Scientist: The target is Mu-like prophage protein gp16 from Treponema. Its site is a mostly helical surface with an adjoining loop, and the binder is a 76-residue minibinder.

The target sequence is MDKRSNRSRLISLIHAQKNSAGLDEETYRLIVSGATGKHSCSECSMKELKEIFSDLNSVLSKQGKECYSFYPRWENPSMCDAVTARAKKLLGKDWKKRLDLFAKSRFKKDSYTKCDNNELKSVMAFLSKIDRKERVAK

The starting binder is GPTLAEQYEAIEEEEDIEDEEQMERLFALTSEFAEEQVGEVETEEDFQELVAEHAGDNEELQPLLKYYLNEFLEAQ

A model of the two together, with the target as the first chain:
């Protein structure tokens, strides 16, 4: 099974399109910056990468060459999405600031989104502690 | 018997459980369910239907179940 992320697989296809279209590095970078305002695929969101992919297929089509297809795998949400849902429910509108402060204090990370899955499990337990404390205070 | 979402919410509502024990049980429940069901997931449609059926509208359980399903899919 191909274990690469959808992002990595899409970037690989973009590089294949560049090579098939015969684009030099300068022209390729102009296409990327023209589509996204960014200097490389590493800076791009999935939405921006899909725009580059579509633009490069248009280049191939105008050259009379075969276009590429991208078949994404299922989305792979991190433990972060569960943490986000729990935090929004329990902490209200300041949820992200409070999570980021906890992650910085406990794990030396600038944001909870930089935490690994074990660290995020600890964040989930922290949220349960706050919820119980606030329920008792009522 | 009770659905995954019902079991999840029952653990969330338990009194006198330590916070870390509660989370370990919620993770184990969801992980074990995902491991049992992963063999049924062949398409994106299967994935989304399984999550919708078993997590229902539980906004926390939905992404947690997705996380564990993907973890086991990647291990195959």
């Amino acid at each position: 099974m191909d274990k690469r992320s959808n992002r990595s697989r899409l970037i690989s296809l973009i590089h294949a399109q560049k090579n098939s279209a015969g684009l030099d590095e300068e022209t390729y970078r102009l296409i990327v910056s023209g589509a996204t305002g960014k200097h490389s695929c590493s800076e791009c969101s999935m939405k921006e990468l899909k725009e580059i992919f579509s633009d490069l297929n248009s280049v191939l089509s105008k050259q009379g060459k075969e276009c590429y297809s991208f078949y994404p795998r299922w989305e792979n949400p991190s433990m972060c999405d569960a943490v986000t849902a729990r935090a929004k429910k329990l902490l209200g509108k300041d949820w992200k600031k409070r999570l980021d402060l906890f992650a910085k204090s406990r794990f030396k990370k600038d944001s909870y989104t930089k935490c690994d899955n074990n660290e995020l499990k600890s964040v989930m337990a922290f949220l349960s502690k706050i919820d119980r404390k606030e329920r008792v205070a009522k | 018997g009770p659905t995954l979402a019902e079991q999840y919410e029952a653990i969330e509502e338990e009194e006198d459980i330590e916070d870390e024990e509660q989370m370990e049980r919620l993770f184990a429940l969801t992980s074990e369910f995902a491991e049992e069901q992963v063999g049924e997931v062949e398409t994106e449609e299967d994935f989304q239907e399984l999550v919708a059926e078993h997590a229902g509208d539980n906004e926390e359980l939905q992404p947690l179940l997705k996380y564990y399903l993907n973890e086991f899919l990647e291990a195959q």

How do they meet?

Colleague: All structures and binding outcomes here are computed from modelled interfaces, not measured. The binder's fourth helix lies along the target from W74 to R86. Its second helix faces the target between K121 and R132, its third touches target W74, and its first pairs E12 with target R86.

Scientist: Does the E44K/E60D variant still hold onto the target as well as the start?

Colleague: No, it is predicted to hold on less well. Originally, E44 in binder helix 3 rests on target W74, while E60 in helix 4 touches target M124 and forms a salt bridge with R86. The variant cannot be placed reliably, so neither swap can be singled out. The start remains the working design.

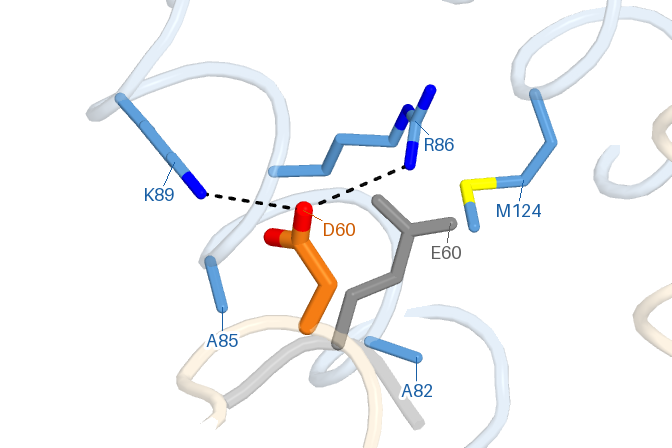
E60D is shown with the old side chain gray, the new one orange, and target residues, including R86, K89 and M124, blue. In every panel, a dashed line is a polar contact in that particular model; some don't hold up in repeat predictions, and the text doesn't count them.

Scientist: Does P63L give the target a stronger partner?

Colleague: Yes, a far stronger one in the prediction, and it becomes the working design. In helix 4, proline contacts target D81 and A82; leucine keeps both and reaches P77. Binder E59 also gains target A85, though some packing elsewhere goes. Leucine probably fills the space better, and it restores a backbone NH that can steady the helix.

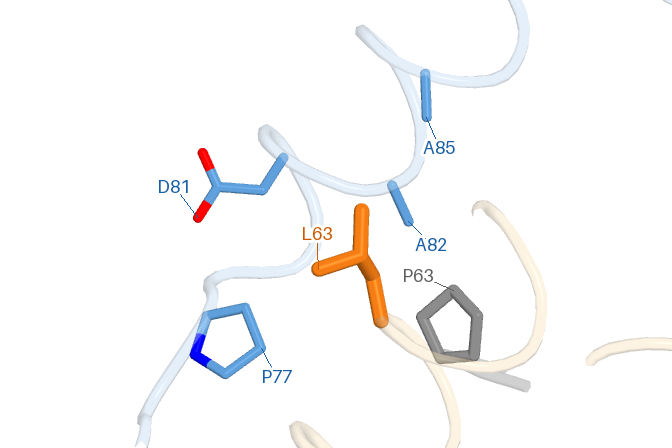
P63L is shown with target P77, D81, A82 and A85.

Scientist: Is the D19G/Q22A variant a stronger binder?

Colleague: Yes, it is predicted to be stronger, so both helix 2 swaps are kept. Yet binder D19 gives up a salt bridge to target R132, and Q22 a hydrogen bond to S128, leaving only glancing contact. Binder I11 gains a backbone hydrogen bond to R132, and E12 now bonds to S128. Smaller side chains may let helix 1 settle against the target.

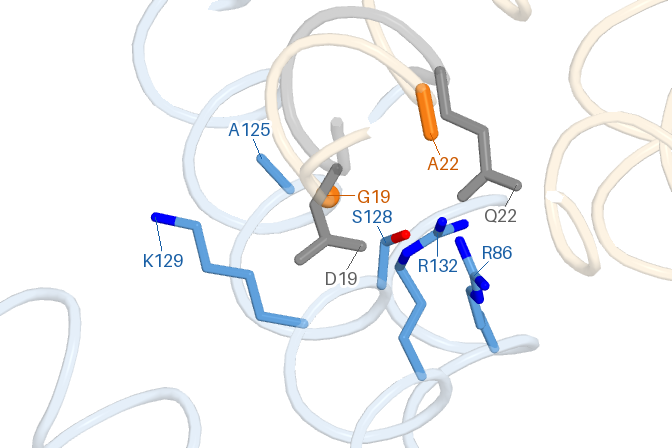
D19G/Q22A is shown with target A125, S128, K129 and R132.

Scientist: Does E12L/E59A/L63N hold on as well as the working design?

Colleague: No, its predicted hold is far weaker, and it is dropped. It removes binder E12's salt bridges to target R86 and R132, shortens E59 beside target A85, and makes position 63 polar. Any of these could matter, but there is no dependable pose to show new contacts.

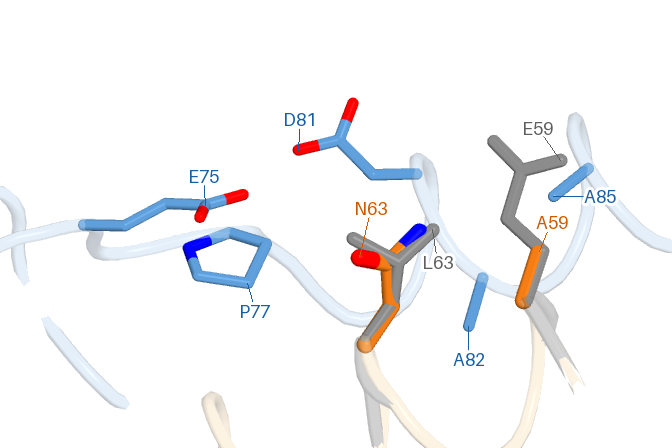
L63N and E59A are laid onto the earlier design's pose, beside target P77, D81, A82 and A85.

Scientist: Could you check whether F47A/K66L makes a stronger partner?

Colleague: It makes a weaker one, as modelled, and isn't kept. In helix 3, A47 still touches target W74, as phenylalanine does. In helix 4, L66 retains target P77 but lacks lysine's salt bridge to E75. The binder also shifts, losing bonds to target S128 and R132, so the cost may be spread out.

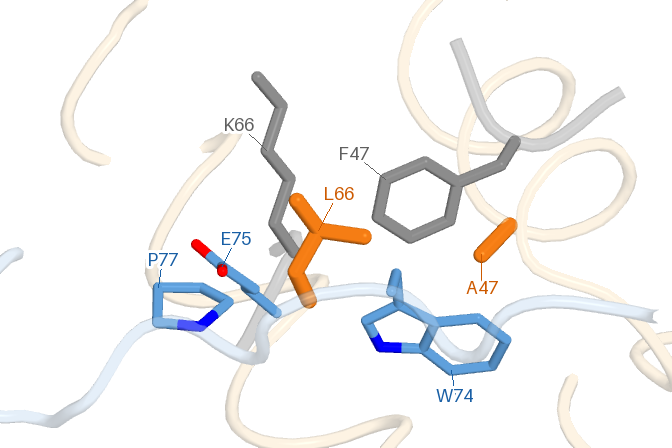
K66L and F47A are shown with target W74, E75 and P77.

Scientist: Is I11M/E20L/E60M a stronger binder?

Colleague: No, it is predicted to be weaker and is set aside. Binder position 11 loses its backbone bond to target R132, as does E12, and position 20 in helix 2 loosens against target A125. M60 lies against target A82, R86 and M124 but forfeits salt bridges to R86 and K89. The losses around R132 may contribute.

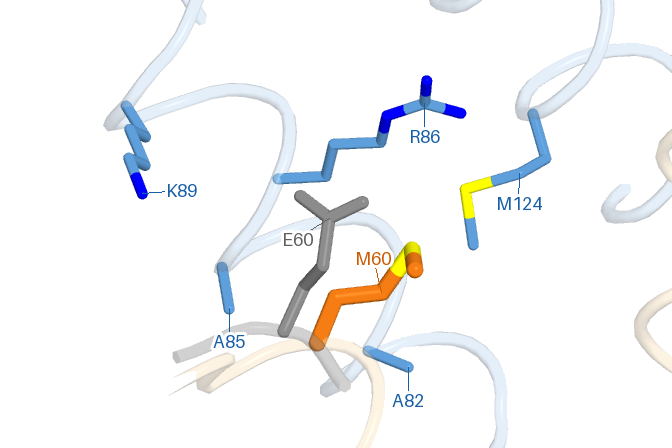
E60M is shown with target A82, R86, K89 and M124.

Scientist: Does E60M/N70K/E71K still hold on as well?

Colleague: Yes, about as well in the prediction, so the working design stands. Binder M60 again trades salt bridges for packing. Further along helix 4, K70 touches target N76 but loses asparagine's hydrogen bonds to it and the E75 backbone. Position 71 has no lasting contact either way. The charge at 60 seems dispensable in this combination.

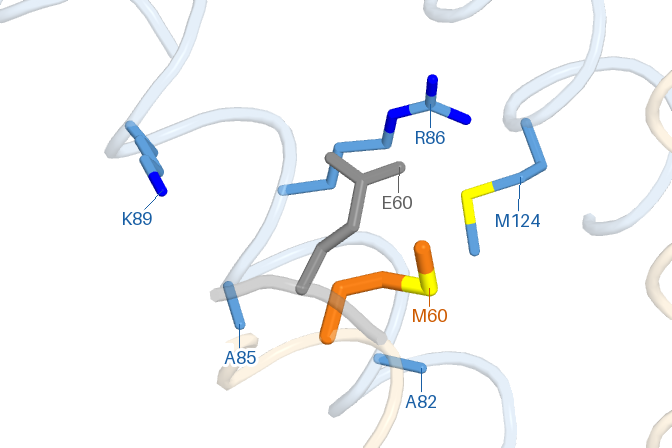
E60M appears among target A82, A85, R86, K89 and M124.

Scientist: Does I17H/E44M/F47P give the target a stronger partner?

Colleague: No, an equivalent one is predicted, and it isn't adopted. In the binder's loop, H17 leans on target R132 in place of a backbone bond. M44 leaves target W74, while P47 stays against it. New salt bridges, from binder E20 to target R106 and binder E24 to target K121, may offset the losses.

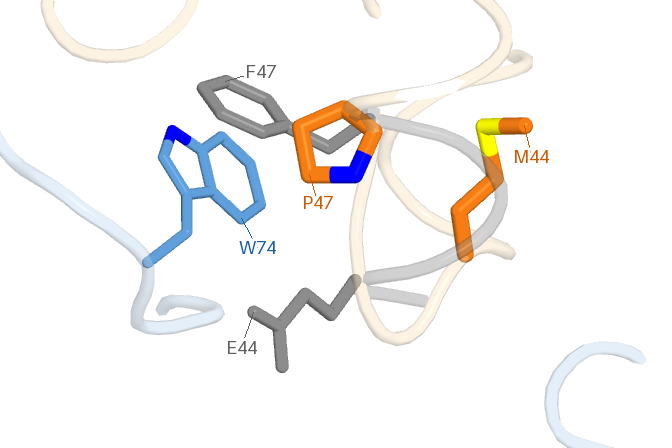
F47P and E44M are shown by target W74, with the old binder laid onto the new pose.

Scientist: Is E13G/E18D/M23V a stronger binder?

Colleague: Yes, stronger as computed, and all three swaps carry forward. In helix 2, V23 keeps methionine's contacts with target M124 and A125 and exchanges S128 for K121. Binder E60 regains target M124 but loses K89. G13 in helix 1 gives up a salt bridge to target R135, and loop position 18 still only grazes R132. A better fit around M124 is plausible, though no swap is isolated.

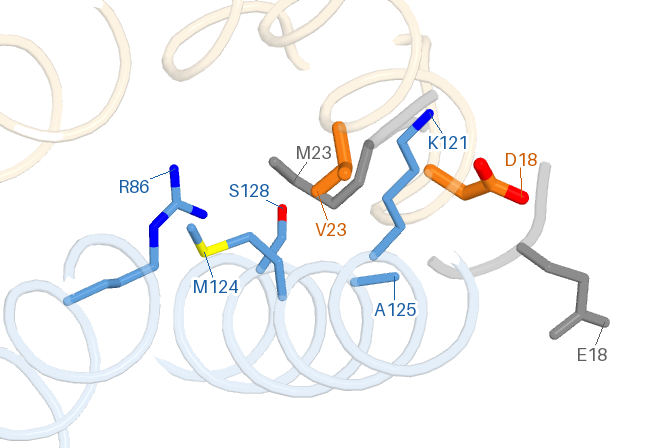
M23V and E18D are shown with target K121, M124, A125 and S128.

Scientist: Does A22Q/F27L/E60D hold on as well as this working design?

Colleague: No, it is expected to hold less well and is dropped. Binder Q22 recovers its bond to target S128, and D60 forms salt bridges with target R86 and K89. But both D60 and L27, in helix 2, lose target M124. Extra polar bonds apparently don't repay uncovering that methionine.

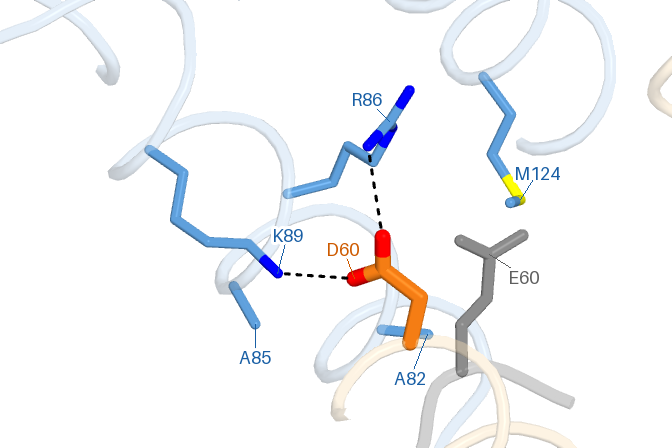
E60D is shown with target R86, K89 and M124.

Scientist: Does K66L alone make a stronger partner?

Colleague: No, the prediction is a weaker one, so lysine stays. Leucine preserves the contact with target P77, and only the salt bridge to E75 disappears. That suggests the charge pair matters, and it may partly explain F47A/K66L.

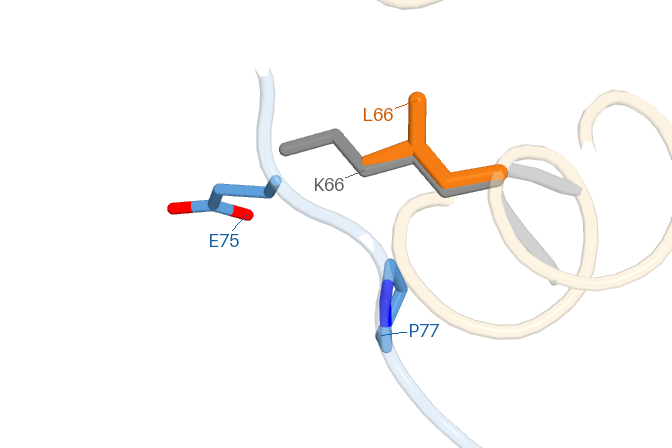
K66L is shown by target E75 and P77, with the old binder laid onto the new pose.

Scientist: Is D18H a stronger binder?

Colleague: No, it is modelled as weaker, so aspartate stays. Binder D18 merely brushes target R132 and histidine makes no stable contact, which explains little. The effect may be indirect, since binder E12 loses its backbone bond to R132 and E20 its packing against target K129.

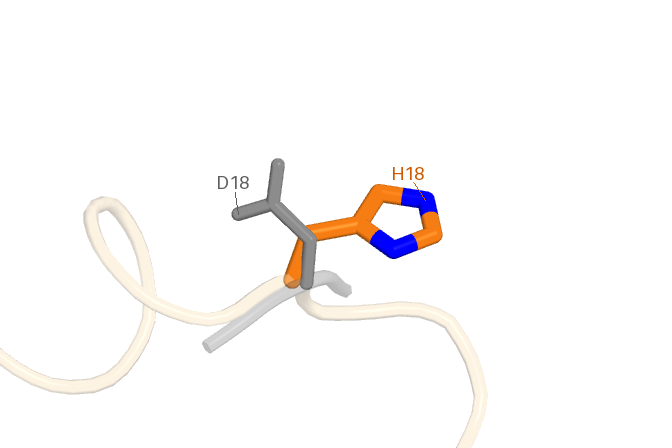
D18H is shown with the old binder laid onto the new pose and no target residue near enough to draw.

Scientist: Does I11Q/A22D/F27W still hold on as well?

Colleague: No, far less well by prediction, and it is discarded. Binder D22 gains a salt bridge to target R132, but positions 11, 12 and 17 lose their backbone bonds to it. W27 keeps target M79 and K121 but trades M124 for L120. Either the disturbed arginine site or the bulkier ring could be responsible.

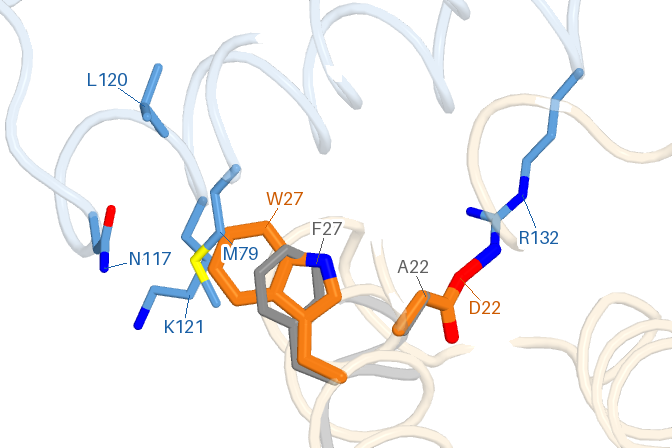
F27W and A22D are shown by target M79, L120, K121 and R132, with the old binder laid onto the new pose.

Scientist: Does L63T/N70D give the target a stronger partner?

Colleague: No, a far weaker one is predicted, so neither swap stays. Binder T63 keeps target D81 and A82 but loses P77, and binder E59 leaves A85, undoing the contacts P63L brings. D70 exchanges target N76 and the E75 backbone for a salt bridge to R73. Losing leucine is a likely cause, though position 70 may share it.

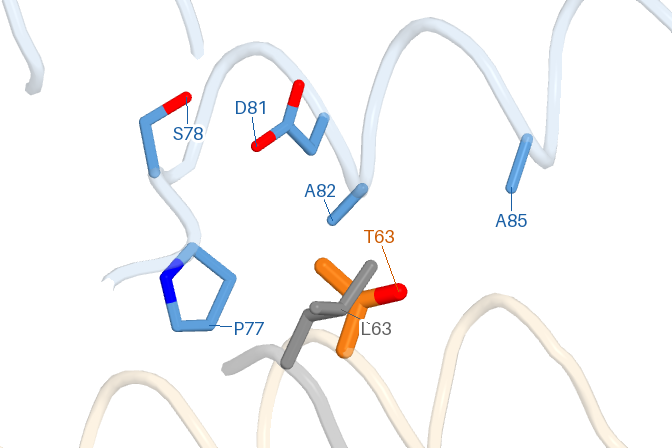
L63T is shown with target P77, D81, A82 and A85.

Scientist: Is I17E a stronger binder?

Colleague: No, its computed binding is weaker, and isoleucine stays. Binder position 17 loses its backbone bond to target R132 and only skims it, while E12 loses backbone bonds to R132 and R135. Binder D16 picks one up with R132, but the rearranged loop seems to fit less well.

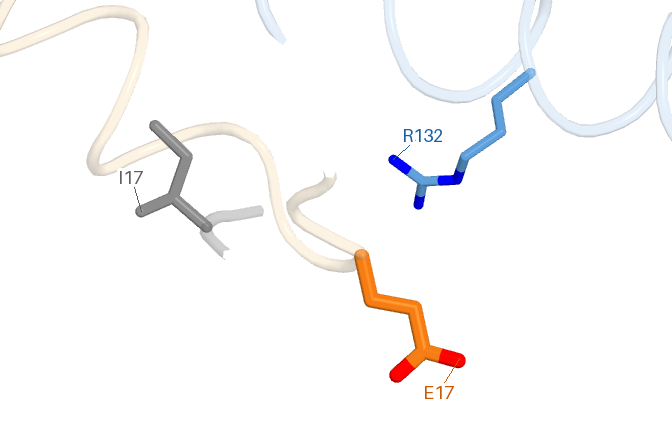
I17E is shown by target R132, with the old binder laid onto the new pose.

Scientist: Does E20V/E44Q hold on as well as before?

Colleague: Yes, just about as well in the model, so the working design is unchanged. Binder V20 loses glutamate's salt bridge to target K129 and scarcely reaches A125, while Q44 still rests on target W74. That salt bridge may contribute little.

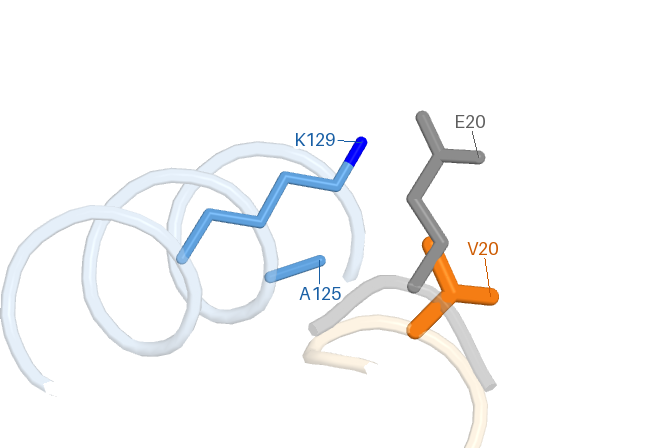
E20V is shown with target A125 and K129.

Scientist: Which design is best overall?

Colleague: The one carrying E13G/E18D/D19G/Q22A/M23V/P63L. It is predicted to bind far better than the start, with a confidently modelled interface.

Its sequence is GPTLAEQYEAIEGEEDIDGEEAVERLFALTSEFAEEQVGEVETEEDFQELVAEHAGDNEELQLLLKYYLNEFLEAQ

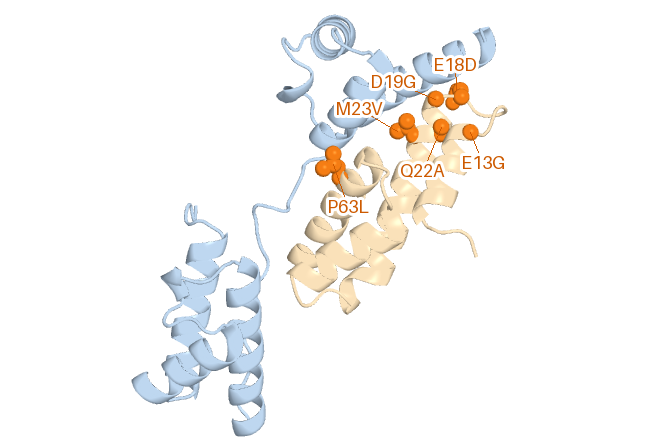
The whole final complex is shown with the target pale blue, the binder pale orange, and side chains that differ from the start as orange spheres.

Scientist: So what does this target want from a binder?

Colleague: The predictions most clearly favor leucine at binder position 63, against target P77, D81 and A82, and lysine at 66, paired with target E75. Nearby, binder Y67 and N70 supply hydrogen bonds to target N117 and the E75 backbone.

Less certainly, because the swaps come in groups, they favor covering target M124 with binder V23, F27 and E60. They also favor small residues at 19 and 22, with target R132 held by backbone bonds from binder I11, E12, E14 and I17, and E12 pairing with target R86 and R132. Binder position 44 looks tolerant of methionine or glutamine.

They disfavor proline at binder position 63, leucine at 66, glutamate at 17 and histidine at 18, and probably short polar residues at 63 or changes at 27 that give up target M124.